# Designing a minibinder against pyrophosphatase ppaX

The binder covers two neighbouring patches of pyrophosphatase ppaX from Planococcaceae, each made of helices and loops that mix nonpolar side chains with charged ones. The 65-residue minibinder lays its first helix on one patch and its second helix on the other, with a strand running between them. All structures and outcomes here are computed, and none has been checked by experiment.

Target sequence: MIKAILFDFDRTIMDRDTALNNYIHEQYERLFQLENIQKQPFIDRFIELDAQGYVWKDVVYSTLIKEWNLPYSMEELVKEYEDNFQKFAVGFPDIEMVLKKLKEQGYLLGLVTNGRVGHQRNNVIKLGIDSLFDCIVVSDEVGMRKPDANIFNYALDILNVLPNEAIYVGDHLINDVQASNDVGMISVWIKDPSYKEDSKADYVINQFDEVFDVVRTIENN

Starting binder: MKYAVVKFRAKEGKDEDPVAVDGSPEFVEALKKLYEDFGFEVEVESGLSVEEAYESVKEFLEEIR

In silico complex, binder last:
């Protein structure tokens, strides 16, 4: 019997690519309209360096400062990013509606995200969904991170549910799918359609609202 | 699917959390170079299955905790 549904945040609930693109366009207008800095090449380089979030903003801005001879410190730009990025947080379609319906059906909802203190919570709050979660676990706040089993067990303990009573939904085959499987949770992979590979996820979906179909399938068995 | 695990070792202070990436060899090399230029010693383990990358990340996290 399923009692809880836990979610990754970036690229599962938050459309990070859209948020990042909108942020850097706006940041460019405020800080980087400088002599000899062309807009599109600069923005393209920022997005390339970010590398879908694999590269820390400290490294991104340090690199941009050197490449473009920017008149800022890395610390200033990182602070500016952390202070302002959440203004551009945007969810994928139907996020709030799906979460509300799952709560109405009596499920406990959890969020488990690898991220920095404050940053992820600010994004969750901006999306207006913070109150829908029965727990929000951010790796840097608790000193544990995915794929370590400890962070999953920490969230399950807060929710007071067993691993086999919980579904975990995420986009990352290592951090989300393999890790939740290893803890004994039911894994759901939100698959990028461009991926051709198989996964060991218990279920595969392409859109967030397909979580309803997964839950229905499990409950009818 | 081929993963690389990128491990960041500080010369002084704390090592940083590893990342598992599903990217081209060129992407992984660029990532390594960016972090080396930033001041880390970077160790890369490439050509990994999902399961191998998962175990590699777990082992490194245990090492640095």
């Amino acid at each position: 019997m399923i009692k809880a549904i836990l979610f990754d945040f970036d690229r599962t609930i938050m459309d990070r690519d859209t948020a990042l693109n909108n942020y850097i366009h706006e940041q460019y207008e405020r800080l980087f309209q400088l002599e000899n800095i062309q807009k599109q090449p600069f923005i393209d380089r920022f997005i390339e360096l970010d590398a879908q979030g694999y590269v820390w903003k400290d490294v991104v801005y340090s690199t941009l400062i050197k490449e473009w001879n920017l008149p800022y410190s890395m610390e200033e730009l990182v602070k500016e990013y952390e202070d302002n990025f959440q203004k551009f947080a945007v969810g994928f379609p139907d996020i709030e509606m799906v979460l509300k319906k799952l709560k109405e059906q009596g499920y406990l909802l959890g969020l488990v995200t690898n991220g920095r203190v404050g940053h992820q919570r600010n994004n969750v709050i901006k999306l207006g969904i913070d109150s829908l979660f029965d727990c929000i676990v951010v790796s840097d706040e608790v000193g544990m991170r995915k794929p370590d089993a400890n962070i999953f067990n920490y969230a399950l303990d807060i929710l007071n549910v067993l691993p086999n009573e919980a579904i975990y939904v995420g986009d990352h085959l290592i951090n989300d799918v393999q890790a939740s499987n290893d803890v004994g949770m039911i894994s759901v992979w939100i698959k990028d359609p461009s991926y051709k590979e198989d996964s060991k996820a218990d279920y595969v979906i392409n859109q967030f609202d397909e979580v309803f179909d997964v839950v229905r399938t499990i409950e009818n068995n | 699917m081929k993963y690389a695990v990128v491990k960041f070792r500080a010369k002084e202070g704390k090592d940083e959390d590893p990342v598992a990436v599903d990217g081209s060899p060129e992407f992984v090399e660029a990532l390594k170079k960016l972090y080396e230029d930033f001041g880390f010693e970077v160790e890369v383990e490439s050509g990994l299955s999902v399961e191998e990358a998962y175990e590699s990340v777990k082992e490194f996290l245990e090492e640095i905790r």

Each step makes its replacements in the binder, working from the best design so far, and is compared with that design.

Step 1. A30->L/L31->I/K58->E. In the first helix, A30 has no steady contact and L31 only grazes target Y54 and V55; in the second, K58 forms a salt bridge with target D182. In terms of binding, the set is predicted to make the binder superior to the start, and it is carried forward. L30 reaches target E48, and I31 settles against target A51, Y54 and V55. E58 gives up the salt bridge and hydrogen bonds to the backbone of target D148, despite their like charges. Closer packing of the first helix is a plausible cause, though no replacement is isolated.

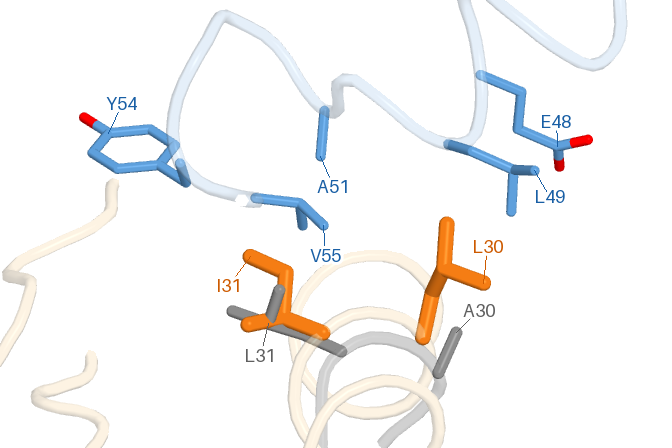
L31->I and A30->L beside target E48, A51, Y54 and V55, with old side chains gray, new ones orange and target residues blue. Each close-up shows one of several predicted models, with close polar atoms joined by dashes; the discussion ignores those that don't recur across predictions.

Step 2. A20->P/I31->L. A20, in the second strand, rests on target I174 and makes backbone hydrogen bonds to target Y54 and H172, while I31 contacts target A51, Y54 and V55. The predicted result is a large loss in affinity, and the pair is dropped. P20 keeps the bond to H172 but loses the one to Y54, and L31 makes only glancing contact. Proline has no backbone NH and suits strands poorly, and leucine seems to fit this spot less snugly than isoleucine. Either could be responsible.

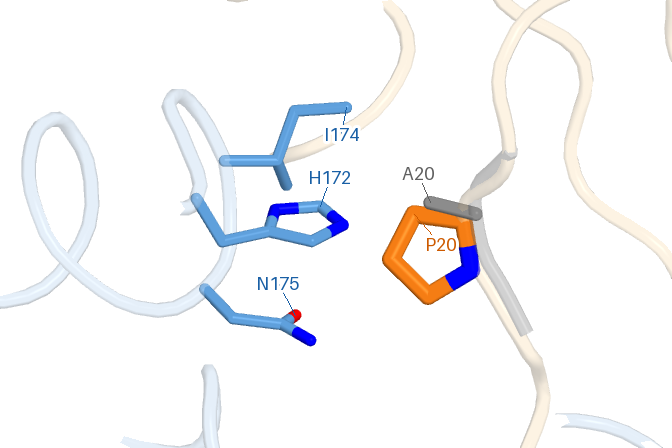
A20->P beside target H172, I174 and N175.

Step 3. D17->N/D22->S/A53->R. In the second strand, D17 forms a salt bridge with target R145 and D22 brushes target Y195; A53, in the second helix, sits on target I174. Against the best design so far, this variant loses heavily on predicted affinity and is set aside. The binder shifts on the target. N17 cannot form the salt bridge, and S22 hydrogen bonds to target Y54 and Y195. R53 bonds to target Q52 and D192 but lies near the like-charged target R11. Arginine may be too large for the space over I174, and the new polar contacts apparently do not make up for the disruption.

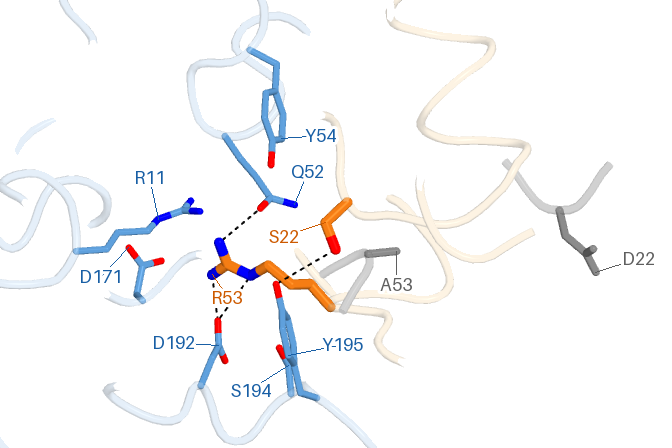
A53->R and D22->S near target R11, Q52, Y54, D192 and Y195, with the old binder laid onto the new pose.

Step 4. F27->L/Y35->I/F38->M. All three lie in the first helix. F27 touches target A51, Q52 and Y54. Y35 lies against target V55, W56 and V59 and hydrogen bonds to the backbone of target Y54 and W56. F38 covers target W56, D58, V59 and S62. The variant is predicted to engage the target far less strongly and is not kept. L27 retains only A51, I35 only W56 and M38 only V59. The aliphatic side chains probably cover too little surface, and isoleucine has no hydroxyl to replace the tyrosine's bonds.

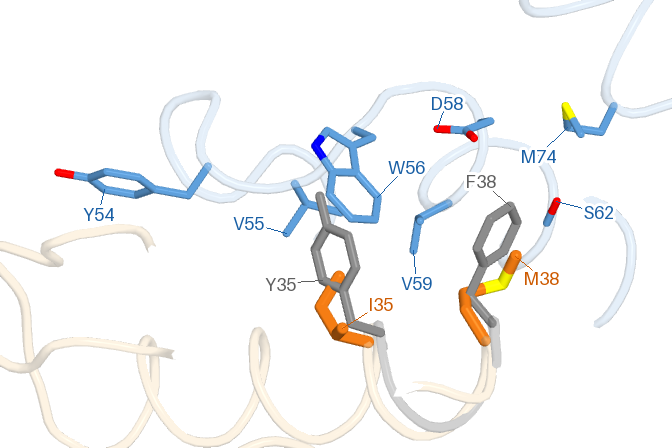
Y35->I and F38->M against target Y54, V55, W56, D58, V59 and S62.

Step 5. V50->F/Y54->F. In the second helix, V50 contacts target L173 and I174. Binder Y54 lies across target P147, I174, Q178 and A179 and hydrogen bonds to target D182. The pair makes predicted binding much weaker and is discarded. F54 keeps the packing but loses the hydrogen bond. F50 adds target Q178, while binder A53 comes away from I174. The missing hydroxyl may be costly, or the bulk at position 50 may push the helix off its seat.

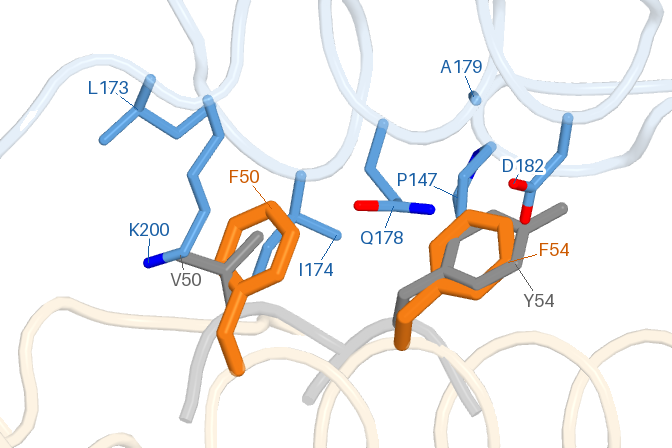
Y54->F and V50->F among target P147, L173, I174, Q178, A179 and D182.

Step 6. F38->L/E51->D. F38 covers target W56, D58, V59 and S62, and E51, in the second helix, forms a salt bridge with target K200. For binding, the pair presumably makes the binder far inferior to the best design so far, and it is dropped. The model cannot place this variant reliably, so there are no new contacts to read. Leucine may cover less than the ring does, and aspartate may fall short of the lysine, but both ideas are conjecture.

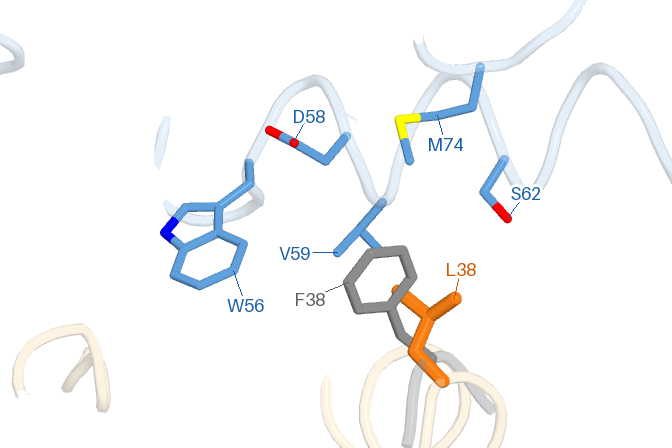
F38->L near target W56, D58, V59 and S62, with the variant laid onto the earlier design's pose.

Step 7. Y3->F/L34->A. Y3, in the first strand, contacts target L173 and I174, and L34, in the first helix, contacts target L49, V55 and T63. The computed result is a gain in affinity, and both replacements are carried forward. F3 keeps the same partners, while A34 just skims target V55 and V59. The contacts do not explain the gain, although a smaller residue at 34 might let the helix sit more comfortably.

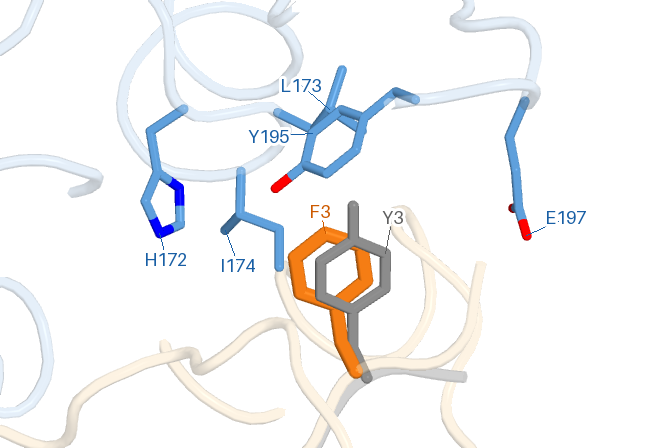
Y3->F near target H172, L173, I174 and Y195.

Step 8. A20->F/L30->K/D37->K. A20 rests on target I174 and bonds through its backbone to target Y54 and H172. In the first helix, L30 touches target E48 and D37 grazes target K66. Against the best design so far, the variant loses by a wide margin on predicted affinity and is set aside. No dependable pose emerges. A ring at 20 could crowd the strand where it runs close to the target, and K37 could repel K66, but neither can be confirmed.

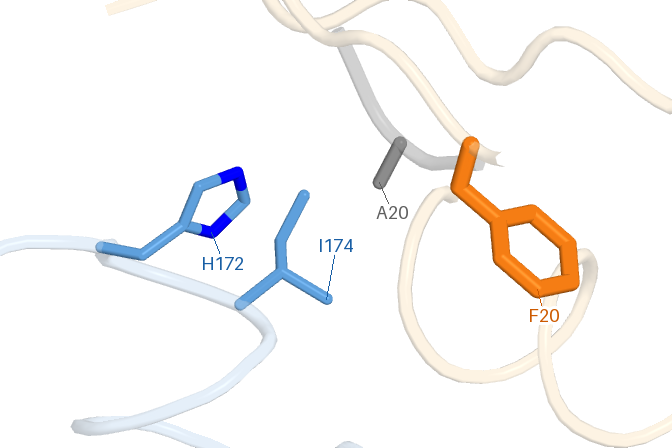
A20->F near target H172 and I174, with the variant laid onto the earlier design's pose.

Step 9. F27->L/L30->K/A34->L. Along the first helix, F27 touches target A51, Q52 and Y54, L30 touches target E48, and A34 skims target V55 and V59. This variant is expected to engage the target much less strongly and is not kept. K30 forms a salt bridge with E48, and L34 regains target L49, V55 and T63. However, L27 hardly reaches A51, and binder I31 loses A51 and V55. The added contacts may come at the expense of the helix's fit around position 31.

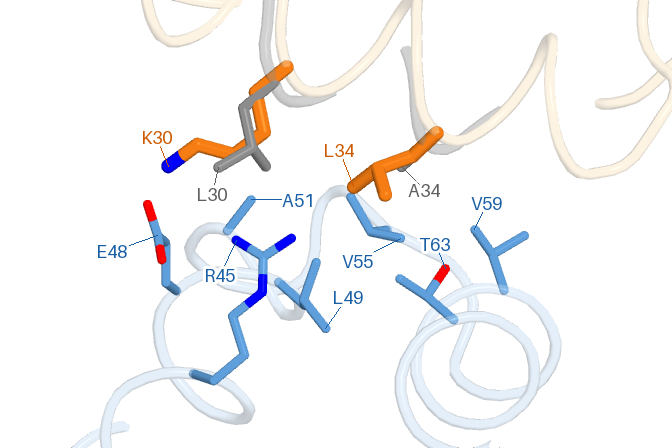
A34->L and L30->K beside target E48, L49, V55, V59 and T63.

Step 10. F3->L/F38->L/A53->S. F3 contacts target L173 and I174, F38 covers target D58, V59, S62 and M74, and A53 sits on target I174. The set makes predicted binding far weaker and is discarded. The binder's position is too uncertain to assign contacts. F38->L is shared with step 6, which makes it a suspect, though other replacements accompany it both times.

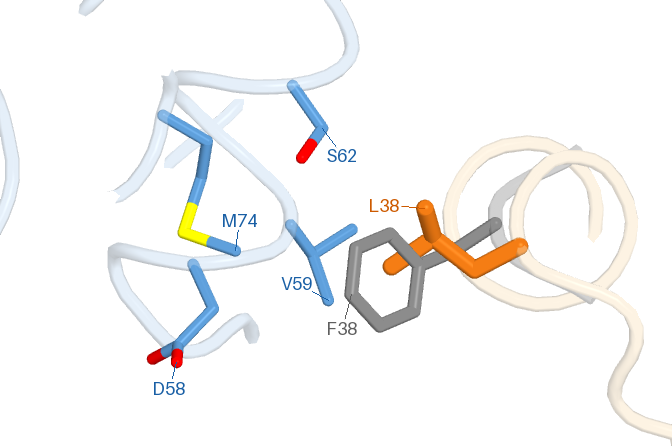
F38->L near target D58, V59, S62 and M74.

Step 11. F3->Y/E58->K. F3 contacts target L173 and I174, and E58 now has no steady partner. In terms of binding, restoring these two starting residues presumably leaves the binder on par with the best design so far, which stays in place. Y3 touches only I174, and K58 recovers the salt bridge with target D182. Unless the effects cancel, neither choice matters much, which points tentatively to the first-helix replacements as the source of the gains in steps 1 and 7.

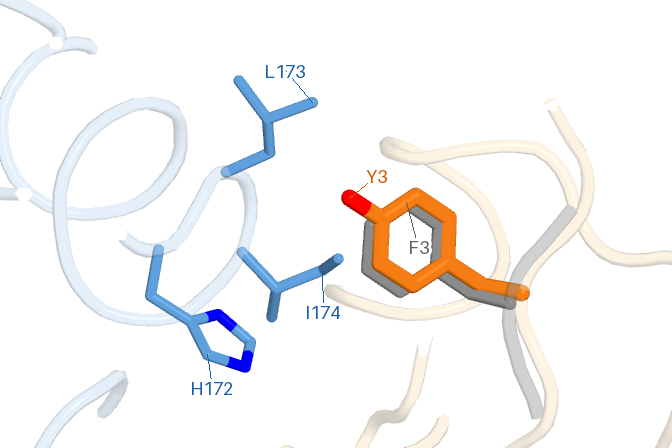
F3->Y beside target H172, L173 and I174.

Step 12. P18->F/D22->N. Both lie in the second strand, where P18 has no steady contact and D22 brushes target Y195. The prediction is a gain in affinity, and the pair is carried forward. F18 lies against target R145 and P147, and N22 rests more fully on Y195, while binder E51 slips from target K200. A ring suits the flat faces of arginine and proline, and removing proline may also help the strand, but the two replacements share the credit.

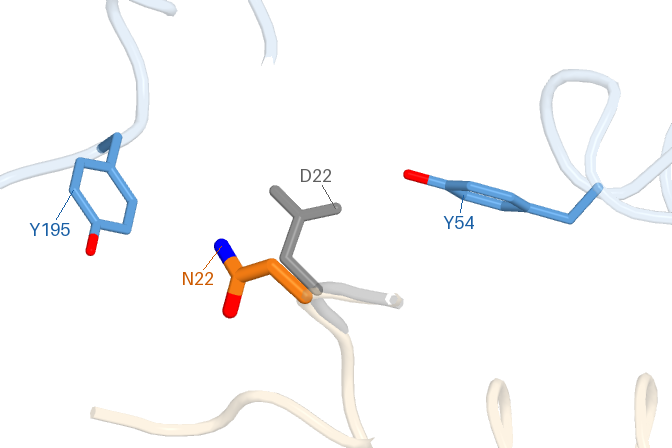
D22->N near target Y54 and Y195.

Step 13. F3->P/A34->S. F3 contacts target L173 and I174, and A34 now rests on target V55. Against the best design so far, the variant roughly ties on predicted affinity and is not adopted. P3 keeps I174, and S34 keeps V55. Position 3 apparently does not need a ring as large as phenylalanine's, and position 34 accepts a small polar side chain.

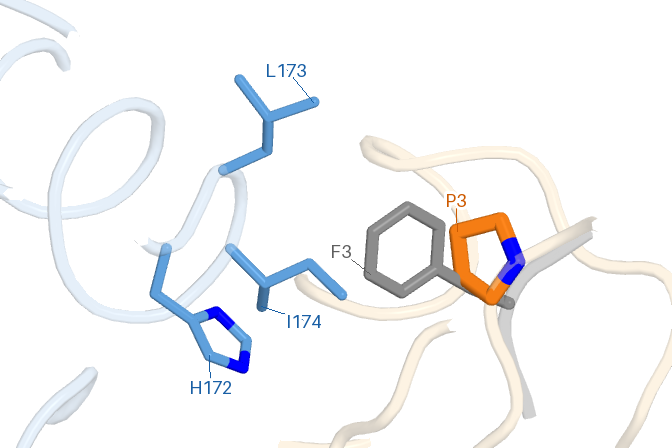
F3->P beside target H172, L173 and I174.

Step 14. D17->E/A20->G. D17 forms a salt bridge with target R145, and A20 rests on target I174 with a backbone bond to target H172. The variant is predicted to engage the target less strongly and is dropped. E17 keeps the salt bridge and reaches target W56. G20 makes backbone bonds to both target Y54 and H172 but has no side chain to lay on I174. The missing methyl group and a more flexible strand may outweigh the added contacts.

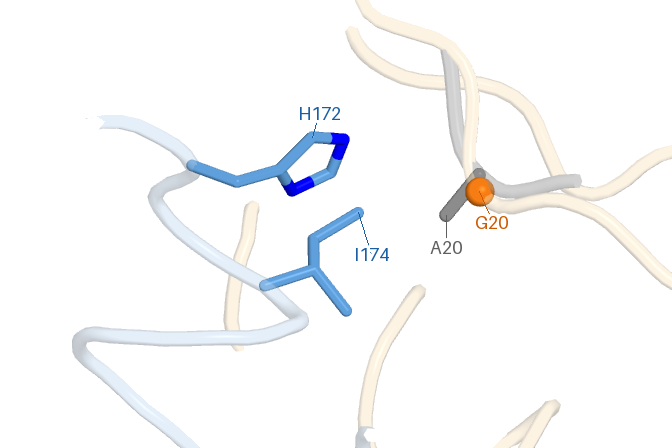
A20->G beside target H172 and I174.

Step 15. N22->T/I31->T/E51->D. N22 rests on target Y195, I31 contacts target A51, Y54 and V55, and E51 lightly touches target Q178 and K200. The set makes predicted binding much weaker and is set aside. With no reliable pose, the cause is uncertain. Threonine at 31 would put a smaller, polar group on a nonpolar patch, and E51->D also appears in step 6.

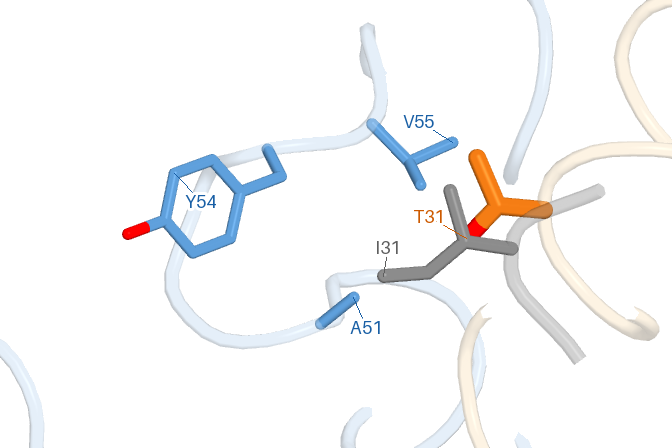
I31->T near target A51, Y54 and V55.

Step 16. F27->E/F38->N. F27 touches target A51, Q52 and Y54, and F38 covers target D58, V59, S62 and M74. For binding, the pair presumably leaves the binder about level with the best design so far, and it is not adopted. E27 hydrogen bonds to target Q52. N38 touches V59 and hydrogen bonds to target T63 and K66. Polar bonds seem able to stand in for ring packing here, an option that leucine and methionine side chains do not offer.

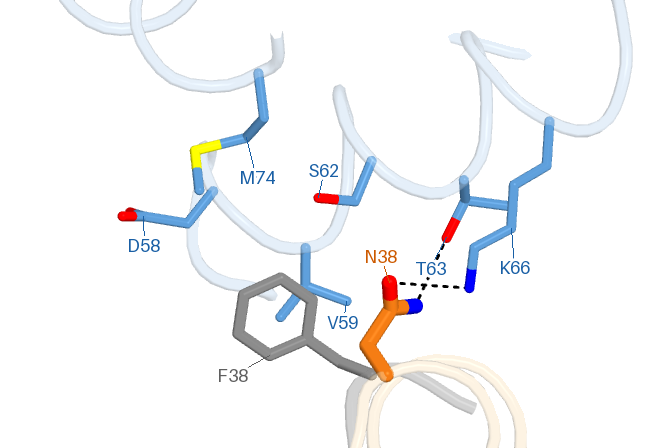
F38->N among target D58, V59, S62, T63, K66 and M74.

The best design overall comes from step 12 and carries Y3->F/P18->F/D22->N/A30->L/L31->I/L34->A/K58->E. It is predicted to bind far better than the start, and its interface is modelled with confidence.

Final binder: MKFAVVKFRAKEGKDEDFVAVNGSPEFVELIKKAYEDFGFEVEVESGLSVEEAYESVEEFLEEIR

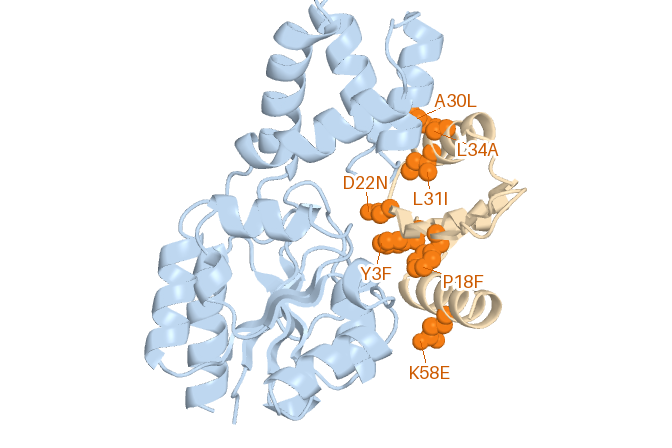
The final complex, with the target pale blue, the binder pale orange and the side chains that differ from the start shown as orange spheres.

What the predictions favor is inferred from grouped replacements. On the patch around target Y54, V55 and W56, they favor a binder helix with isoleucine at 31, tyrosine at 35 for packing and backbone bonds, leucine at 30 and a small residue at 34. Binder positions 27 and 38 take either phenylalanines or, as tested together, glutamate and asparagine that find hydrogen-bond partners.

In the binder's second strand, the predictions favor aspartate at 17 facing target R145, a ring at 18 over target R145 and P147, alanine at 20 beside target H172 and I174, and asparagine at 22 on target Y195. In the second helix, they favor compact nonpolar residues at 50 and 53 against target I174, and tyrosine at 54 bonding to target D182. Binder positions 3 and 58 look more tolerant.

The choices to avoid, each seen only in variants with weaker predicted binding, are leucine at binder position 27, leucine or methionine at 38, lysine at 30, aspartate at 51, and the alternatives tried at 20 and 53. An added salt bridge or hydrogen bond does not by itself improve the prediction, particularly when nearby packing is lost.